# Nanobody recognition of an acidic, aromatic site on a HEAT repeat protein

This site on a HEAT repeat domain-containing protein poses a problem of mixed chemistry. A glycine-rich loop and its neighbouring helices present aromatic rings among acidic side chains, so a binder must cover nonpolar surface without stranding carboxylates that would otherwise be hydrated. The binder here was a 114-residue nanobody, numbered sequentially rather than by an antibody scheme. All structures and outcomes were computed, and none was tested in the laboratory.

Target sequence: MNKTDSMAFLRAQQPLPDDDQLSQDLIDAYDVARRLFVADPDRAALSLFLRSFGTGDGWGVYPLVEDVFHACDRSDTVAAIREALEDPTLPDGSRYWVTQLAAAFPDSTLREGLARSLRSAHPDVREAAEMALEMLDRHATR

Starting nanobody: QVQLVETGGGLVQPGGSLRLSCTASGFTLSDYNVTWYRQAPGKQRELVAVIFASGDITNYTDSVRGRFTISRDNTKNMVYLQMNSLKPEDTAVYYCNVFYLSSWGQGTQVTVSS

This is the structural model for those sequences.
Amino acid sequence: MNKTDSMAFLRAQQPLPDDDQLSQDLIDAYDVARRLFVADPDRAALSLFLRSFGTGDGWGVYPLVEDVFHACDRSDTVAAIREALEDPTLPDGSRYWVTQLAAAFPDSTLREGLARSLRSAHPDVREAAEMALEMLDRHATR
Amino acid sequence: QVQLVETGGGLVQPGGSLRLSCTASGFTLSDYNVTWYRQAPGKQRELVAVIFASGDITNYTDSVRGRFTISRDNTKNMVYLQMNSLKPEDTAVYYCNVFYLSSWGQGTQVTVSS
């Protein structure tokens, strides 16, 4: 799957089905797209990845998506995470994973988006937001 | 404090075996899917094996199917990766992870070399 096809695939998966509705073919195709953008970074894919997470861990694939963000400039990553966290239409499964990613890229501009995650109806999202704010507070005092 | 620690890596000859351990503290590991990953030098991190929270359901990447076995021991709050018939291409740092962790551990190095 080339970059054009991978972008089209990601646009069709906003988000992916929840874990109990996934298929092996679907999650394999998603992981192919992820591997492509780790090897050939493109900031245009960041927004798509941030809205791609269904509920669950993608059968173990979603934690690997962090590597896409490490492959891009930190400023592009932080800007994309901020935009996603502040987006009121962000899917529930995606909010969890974007909040987790915020902990890996601490930046003061993420505070407003993390505050939204703190007010989530989902305990897991709130816990992730608390951890991300703790990591950000540690980073800020360095 | 929530923590996963990987242990059991080492140097082994081709065809040898190793057993990796993923030890949880501060939470109950059996509540989560647990996944082993690996990253070889100059390569991307990749999924190796997953064991689902709902029981003994497991899945493997094709390159290790039939050689590696993921298992859990809920009484010890641990997950294992039994690696048999090791090949030089299995050389990597191995990581375990779960749904709730916000960062990767240090991993455990596996080196398959004559």

In the starting model, the binder's framework residues Y37, R45, L47 and W104 covered target G60, P63 and L64, while its CDR3 met target Y96, W97 and Q100. Each variant was compared with its parent, the best design up to that point. All replacements were in the binder.

## CDR contacts around the glycine-rich loop

T35->I/V50->T changed a CDR1 threonine resting on target G60 and a CDR2 valine grazing target W59. Predicted affinity stayed about the same, and the starting design remained the parent. Isoleucine still lay on G60, while threonine made no steady contact, suggesting that little had been gained or surrendered.

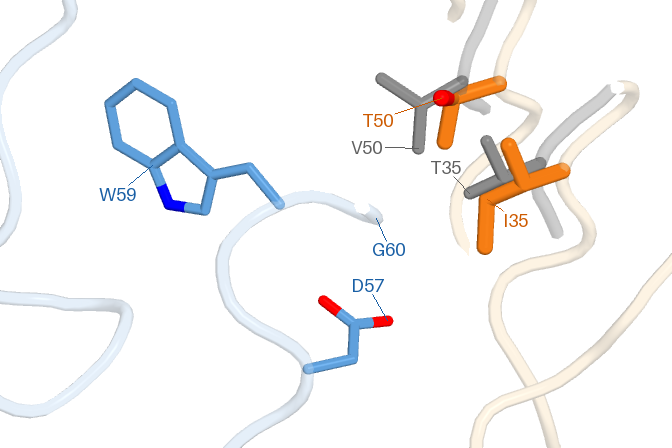
T35->I/V50->T beside target D57, W59 and G60, with old side chains gray, new ones orange and target residues blue. Here and below, any dashes link polar atoms that lie close in one sampled model; the text counts only contacts that most of the models share.

F99->P/Y100->R altered CDR3, where F99 lay against target G56, D57, Y96 and W97 and hydrogen-bonded to Y96 through its backbone. The Y100 backbone bonded to target Q100. From what the model said, the pair likely diminished binding greatly. No reliable pose emerged. Proline lacks an amide hydrogen and may have distorted the loop, although arginine could also have contributed.

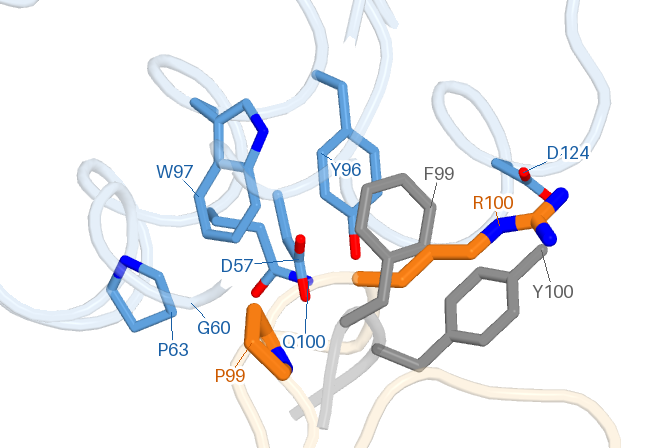
F99->P/Y100->R laid onto the parent's pose, near target Y96, W97 and Q100.

F52->I/F99->N removed the CDR2 ring on target W59 and the CDR3 ring against target Y96 and W97. The modelling suggested much looser binding than the parent's. The binder could not be placed with confidence, perhaps because both shorter side chains left aromatic surface uncovered.

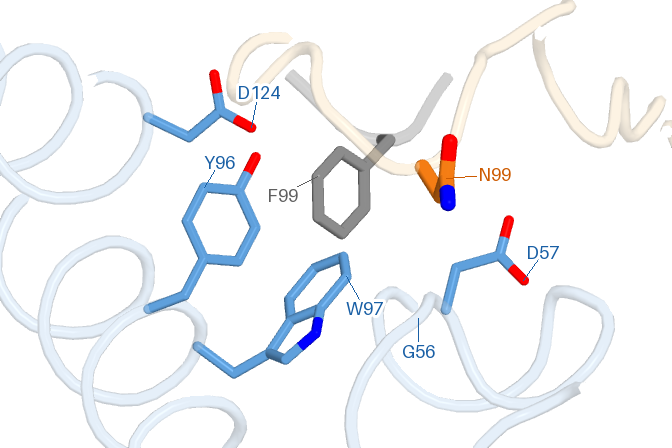
F99->N near target D57, Y96 and W97.

F99->P/S102->H replaced the same CDR3 ring and a serine whose backbone bonded to target Q100. In terms of predicted binding, this was a large step backward. The pose was again uncertain. The shared proline was a plausible cause, though it was never tested alone.

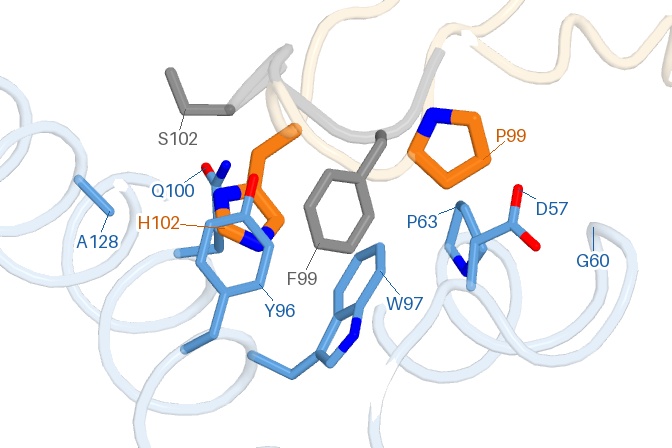
F99->P/S102->H superimposed on the parent's pose, near target Y96, W97 and Q100.

T35->Q/S102->R lengthened the residues at target G60 and Q100. This binder was predicted to underperform the parent. Its glutamine hydrogen-bonded to target D57, and its arginine formed a salt bridge with target E66 while contacting Q100 and M131. These exposed polar pairings may not have repaid the cost of shedding water.

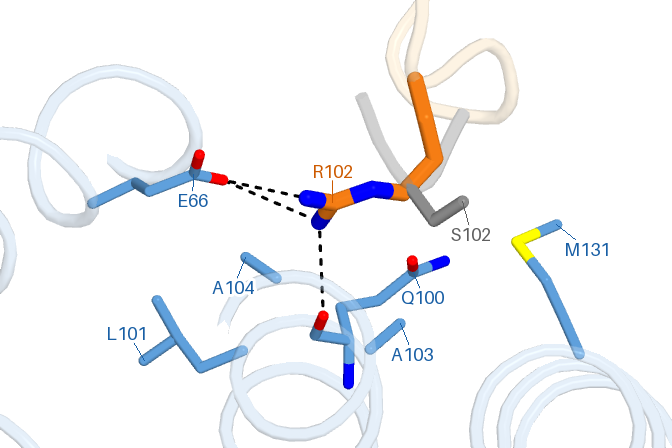
S102->R near target E66, Q100 and M131.

T35->N/V50->F revisited the residues on target G60 and at the edge of target W59. Predicted affinity went down. Asparagine bonded to target D57 and phenylalanine settled against W59, so the contacts alone did not explain the decline.

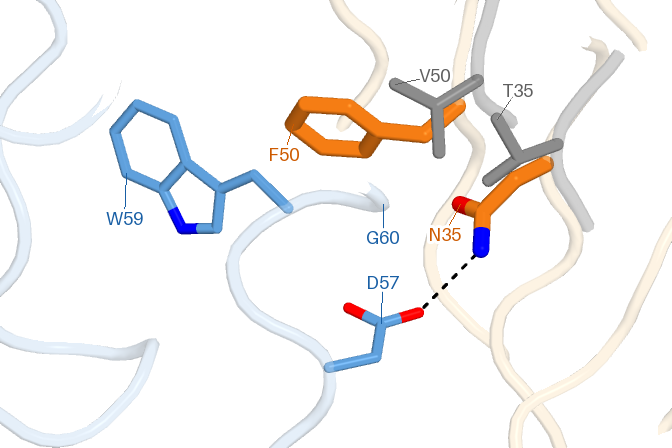
T35->N/V50->F beside target D57, W59 and G60.

## CDR3 against the target helices

N97->I/F99->L replaced an asparagine that brushed target P63 and the ring against target Y96 and W97. According to the model, binding likely weakened sharply, and the starting design was still the parent. No dependable pose was found. Hydrophobic character at position 99 was apparently not enough, unless the neighbouring isoleucine caused the disruption.

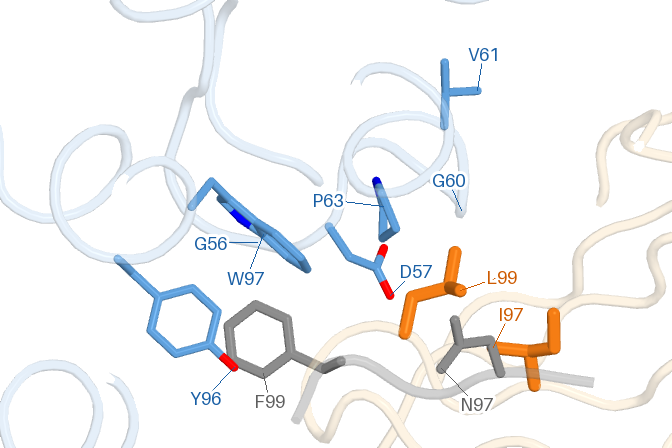
N97->I/F99->L near target P63, Y96 and W97.

I57->R/S102->F changed a CDR2 residue with no steady partner and the serine bonded to target Q100. The modelled complex suggested much tighter binding, and this variant became the parent. Phenylalanine lay against target E66, W97, Q100 and L101, while arginine only grazed target W59. Burial of helical surface was a likely reason, but the two contributions were not separated.

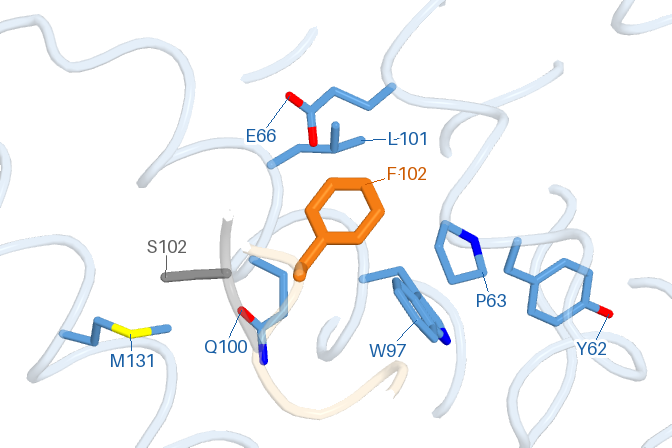
S102->F near target E66, W97, Q100 and L101.

F99->K/F102->L replaced the ring on target D57, Y96 and W97 and the newly introduced ring around target Q100. In terms of predicted binding, this was an improvement, and both replacements were carried forward with binder R57. Lysine kept the packing on Y96 and W97 and the backbone bond to Y96. It also touched target G56, bonded to the backbone of target T55 and formed a salt bridge with target D124. Leucine contacted only Q100, and binder Y100 lost its backbone bond to that residue. Lysine probably suited the site because its methylenes could cover the rings while its amine reached polar partners.

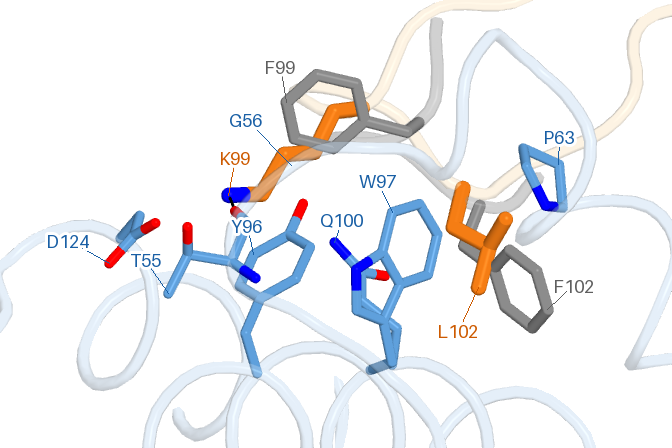
F99->K/F102->L among target T55, Y96, W97, Q100 and D124.

## The polar rim at target D57 and E127

N33->T/T35->R altered CDR1, where the parent's N33 hydrogen-bonded to target D57 and T35 rested on target G60. This binder was predicted to fall far short of the parent. Threonine lost contact, while arginine formed a salt bridge with D57 and lay on W59 and G60. Binder L47, F52 and N59 lost their respective contacts with target G60, W59 and Q24, suggesting that the long side chain had displaced this face.

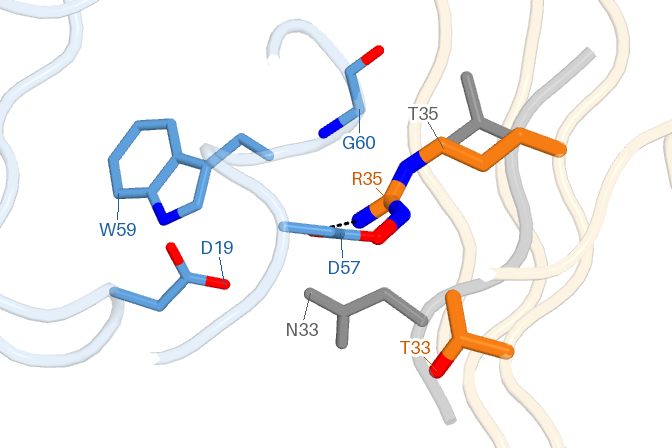
N33->T/T35->R beside target D57, W59 and G60.

N33->T/Y100->F replaced the asparagine bonded to target D57 and the tyrosine that, in this parent, bonded to and lay against target E127. Predicted affinity dropped steeply. Threonine only brushed D57, phenylalanine only brushed target Y96 and Q100, and binder K99 left target G56. Losing hydrogen bonds to both carboxylates was the likely cost.

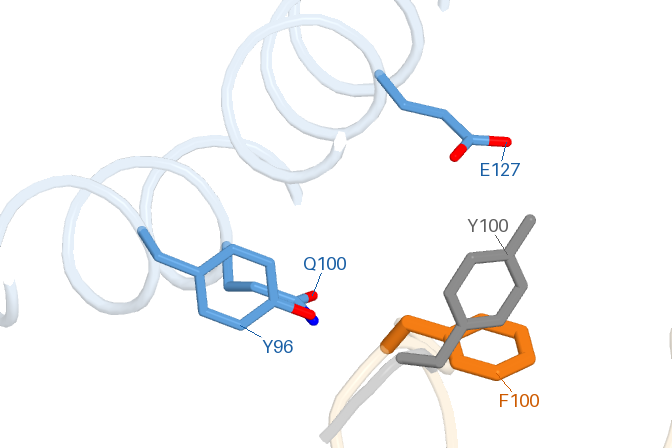
Y100->F near target Y96, Q100 and E127.

F52->V/Y100->T shortened the residues on target W59 and E127. The model indicated that the pair likely diminished binding. Valine had no steady contact, threonine scarcely reached target Y96 and Q100, and binder K99 lost its salt bridge to target D124. Both side chains were probably too short for their former partners.

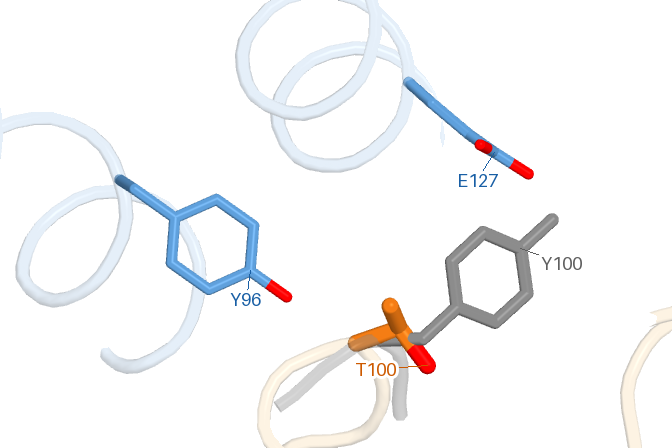
Y100->T near target Y96 and E127.

N33->I/L102->Q changed the hydrogen-bond partner of target D57 and the leucine on target Q100. The modelled complex pointed to much looser binding. Isoleucine touched D57 but could not bond to it, while glutamine bonded to Q100 and the backbone of target A128 and lay against M131. As with threonine at position 33, the lost bond to D57 may have mattered.

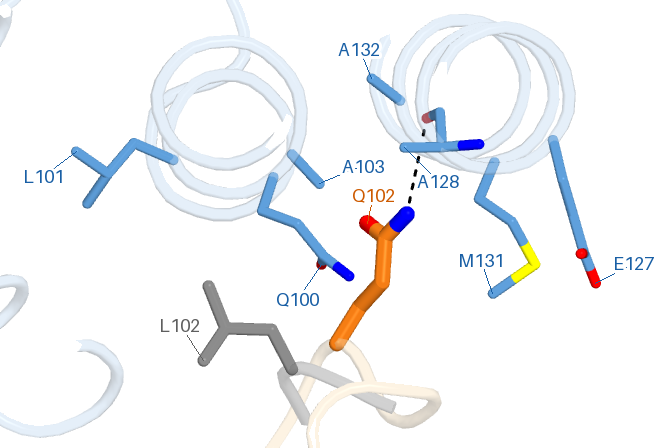
L102->Q near target Q100, A128 and M131.

## The surfaces around target Q100 and W59

Y100->D/L102->F replaced the residues on target E127 and Q100. For predicted binding, this was a step backward. Phenylalanine spread across target Q100, A103, A128 and M131, but aspartate sat close to target D124. Charge repulsion and loss of the E127 bond plausibly outweighed the added packing.

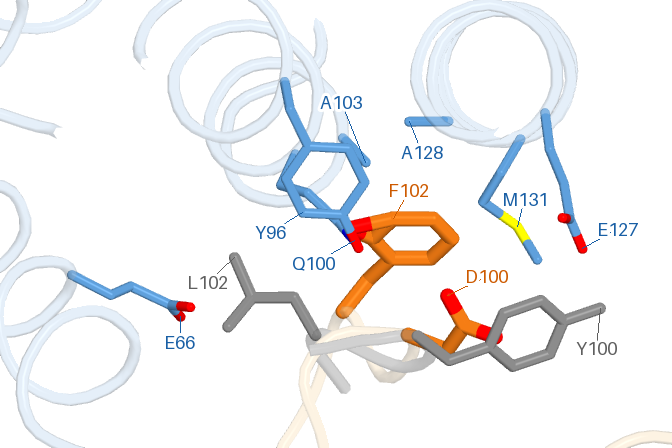
Y100->D/L102->F near target Q100, E127 and M131.

R57->L/L102->D changed an arginine that now lay on target W59 and the leucine on target Q100. This binder was expected to underperform the parent badly. It had no reliable pose. A carboxylate near target E66 may have been unfavourable, as may the loss of arginine's contact with the indole.

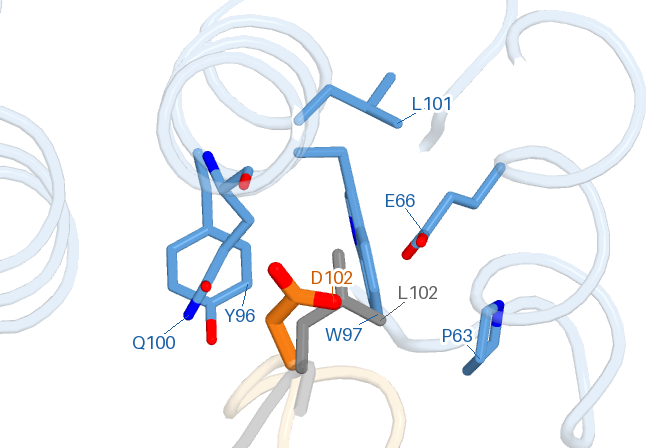
L102->D laid onto the parent's pose, near target E66, W97 and Q100.

R57->M/K99->V removed the cations at target W59 and D124. Predicted affinity fell markedly. Methionine made no steady contact. Valine lay on target D57, Y96 and W97 and kept the backbone bond, but reached neither T55 nor D124. Reduced reach and less positive charge against an acidic surface were likely causes.

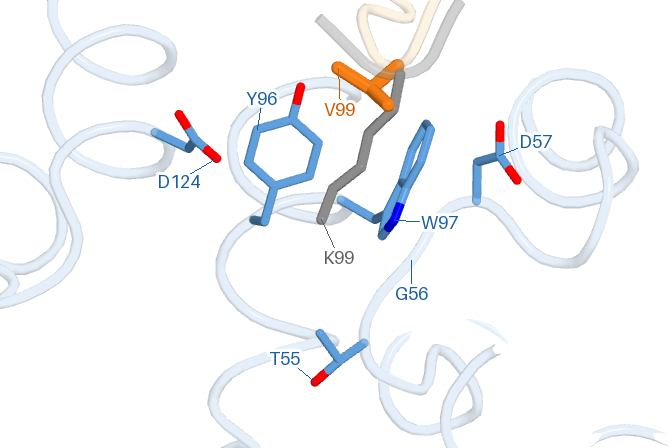
K99->V near target T55, Y96, W97 and D124.

Y100->D/L102->M again replaced the residues on target E127 and Q100. From what the model said, binding was likely reduced. Aspartate only grazed Q100, methionine lay on target M131, and binder K99 gained contact with target D57. Loss of the E127 bond, common to every replacement of this parent's tyrosine, was a plausible explanation.

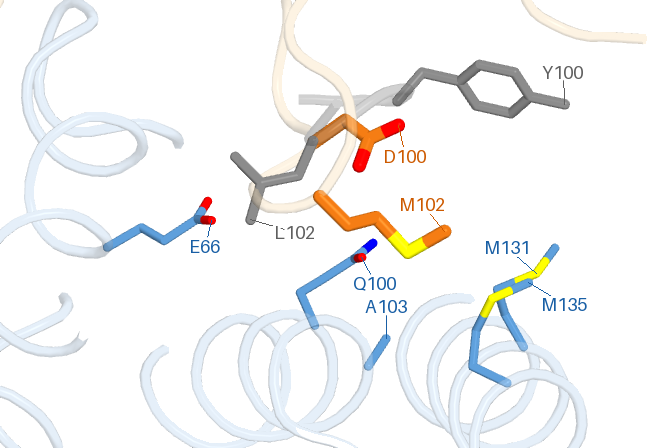
Y100->D/L102->M with the parent laid onto the new pose, near target E66, Q100 and M131.

## What the target asks of a binder

The best design overall came from F99->K/F102->L and differed from the start by I57->R/F99->K/S102->L. It was predicted to bind far better than the starting nanobody, with a confidently modelled interface.

Final nanobody: QVQLVETGGGLVQPGGSLRLSCTASGFTLSDYNVTWYRQAPGKQRELVAVIFASGDRTNYTDSVRGRFTISRDNTKNMVYLQMNSLKPEDTAVYYCNVKYLLSWGQGTQVTVSS

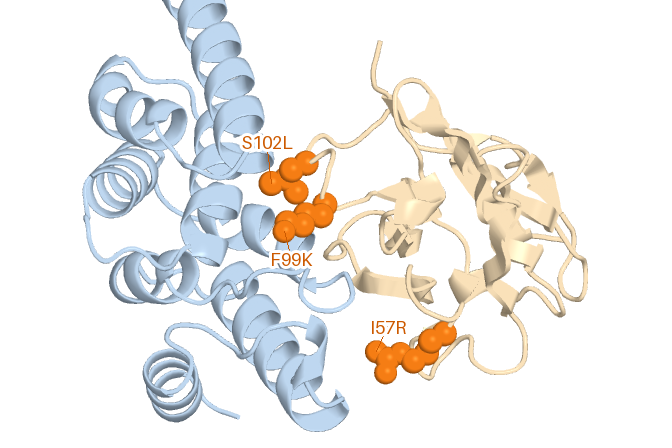
The final complex, with the target pale blue, the binder pale orange and side chains that differ from the start as orange spheres.

Because replacements came in pairs, preferences at single positions remained inferences. The binder's Y37, Q44, R45, L47 and W104 formed a framework platform on target R35, V38, G60, P63 and L64, and binder N59 bonded to target Q24. None of these was varied.

In CDR3, the predictions favoured lysine at position 99, long enough to cross target Y96 and W97 and reach T55 and D124. They also favoured tyrosine at 100 to bond with target E127, and leucine or phenylalanine at 102 against target Q100. Around the target loop, they favoured binder N33 as a partner for D57, threonine or isoleucine at binder position 35 over G60, and binder F52 and R57 against W59.

The predictions argued against proline or shorter side chains at binder position 99, aspartate at 100 or 102, and glutamine, asparagine or arginine at 35. New polar contacts did not in themselves improve predicted binding, and seemed most useful where the side chain also preserved the surrounding packing.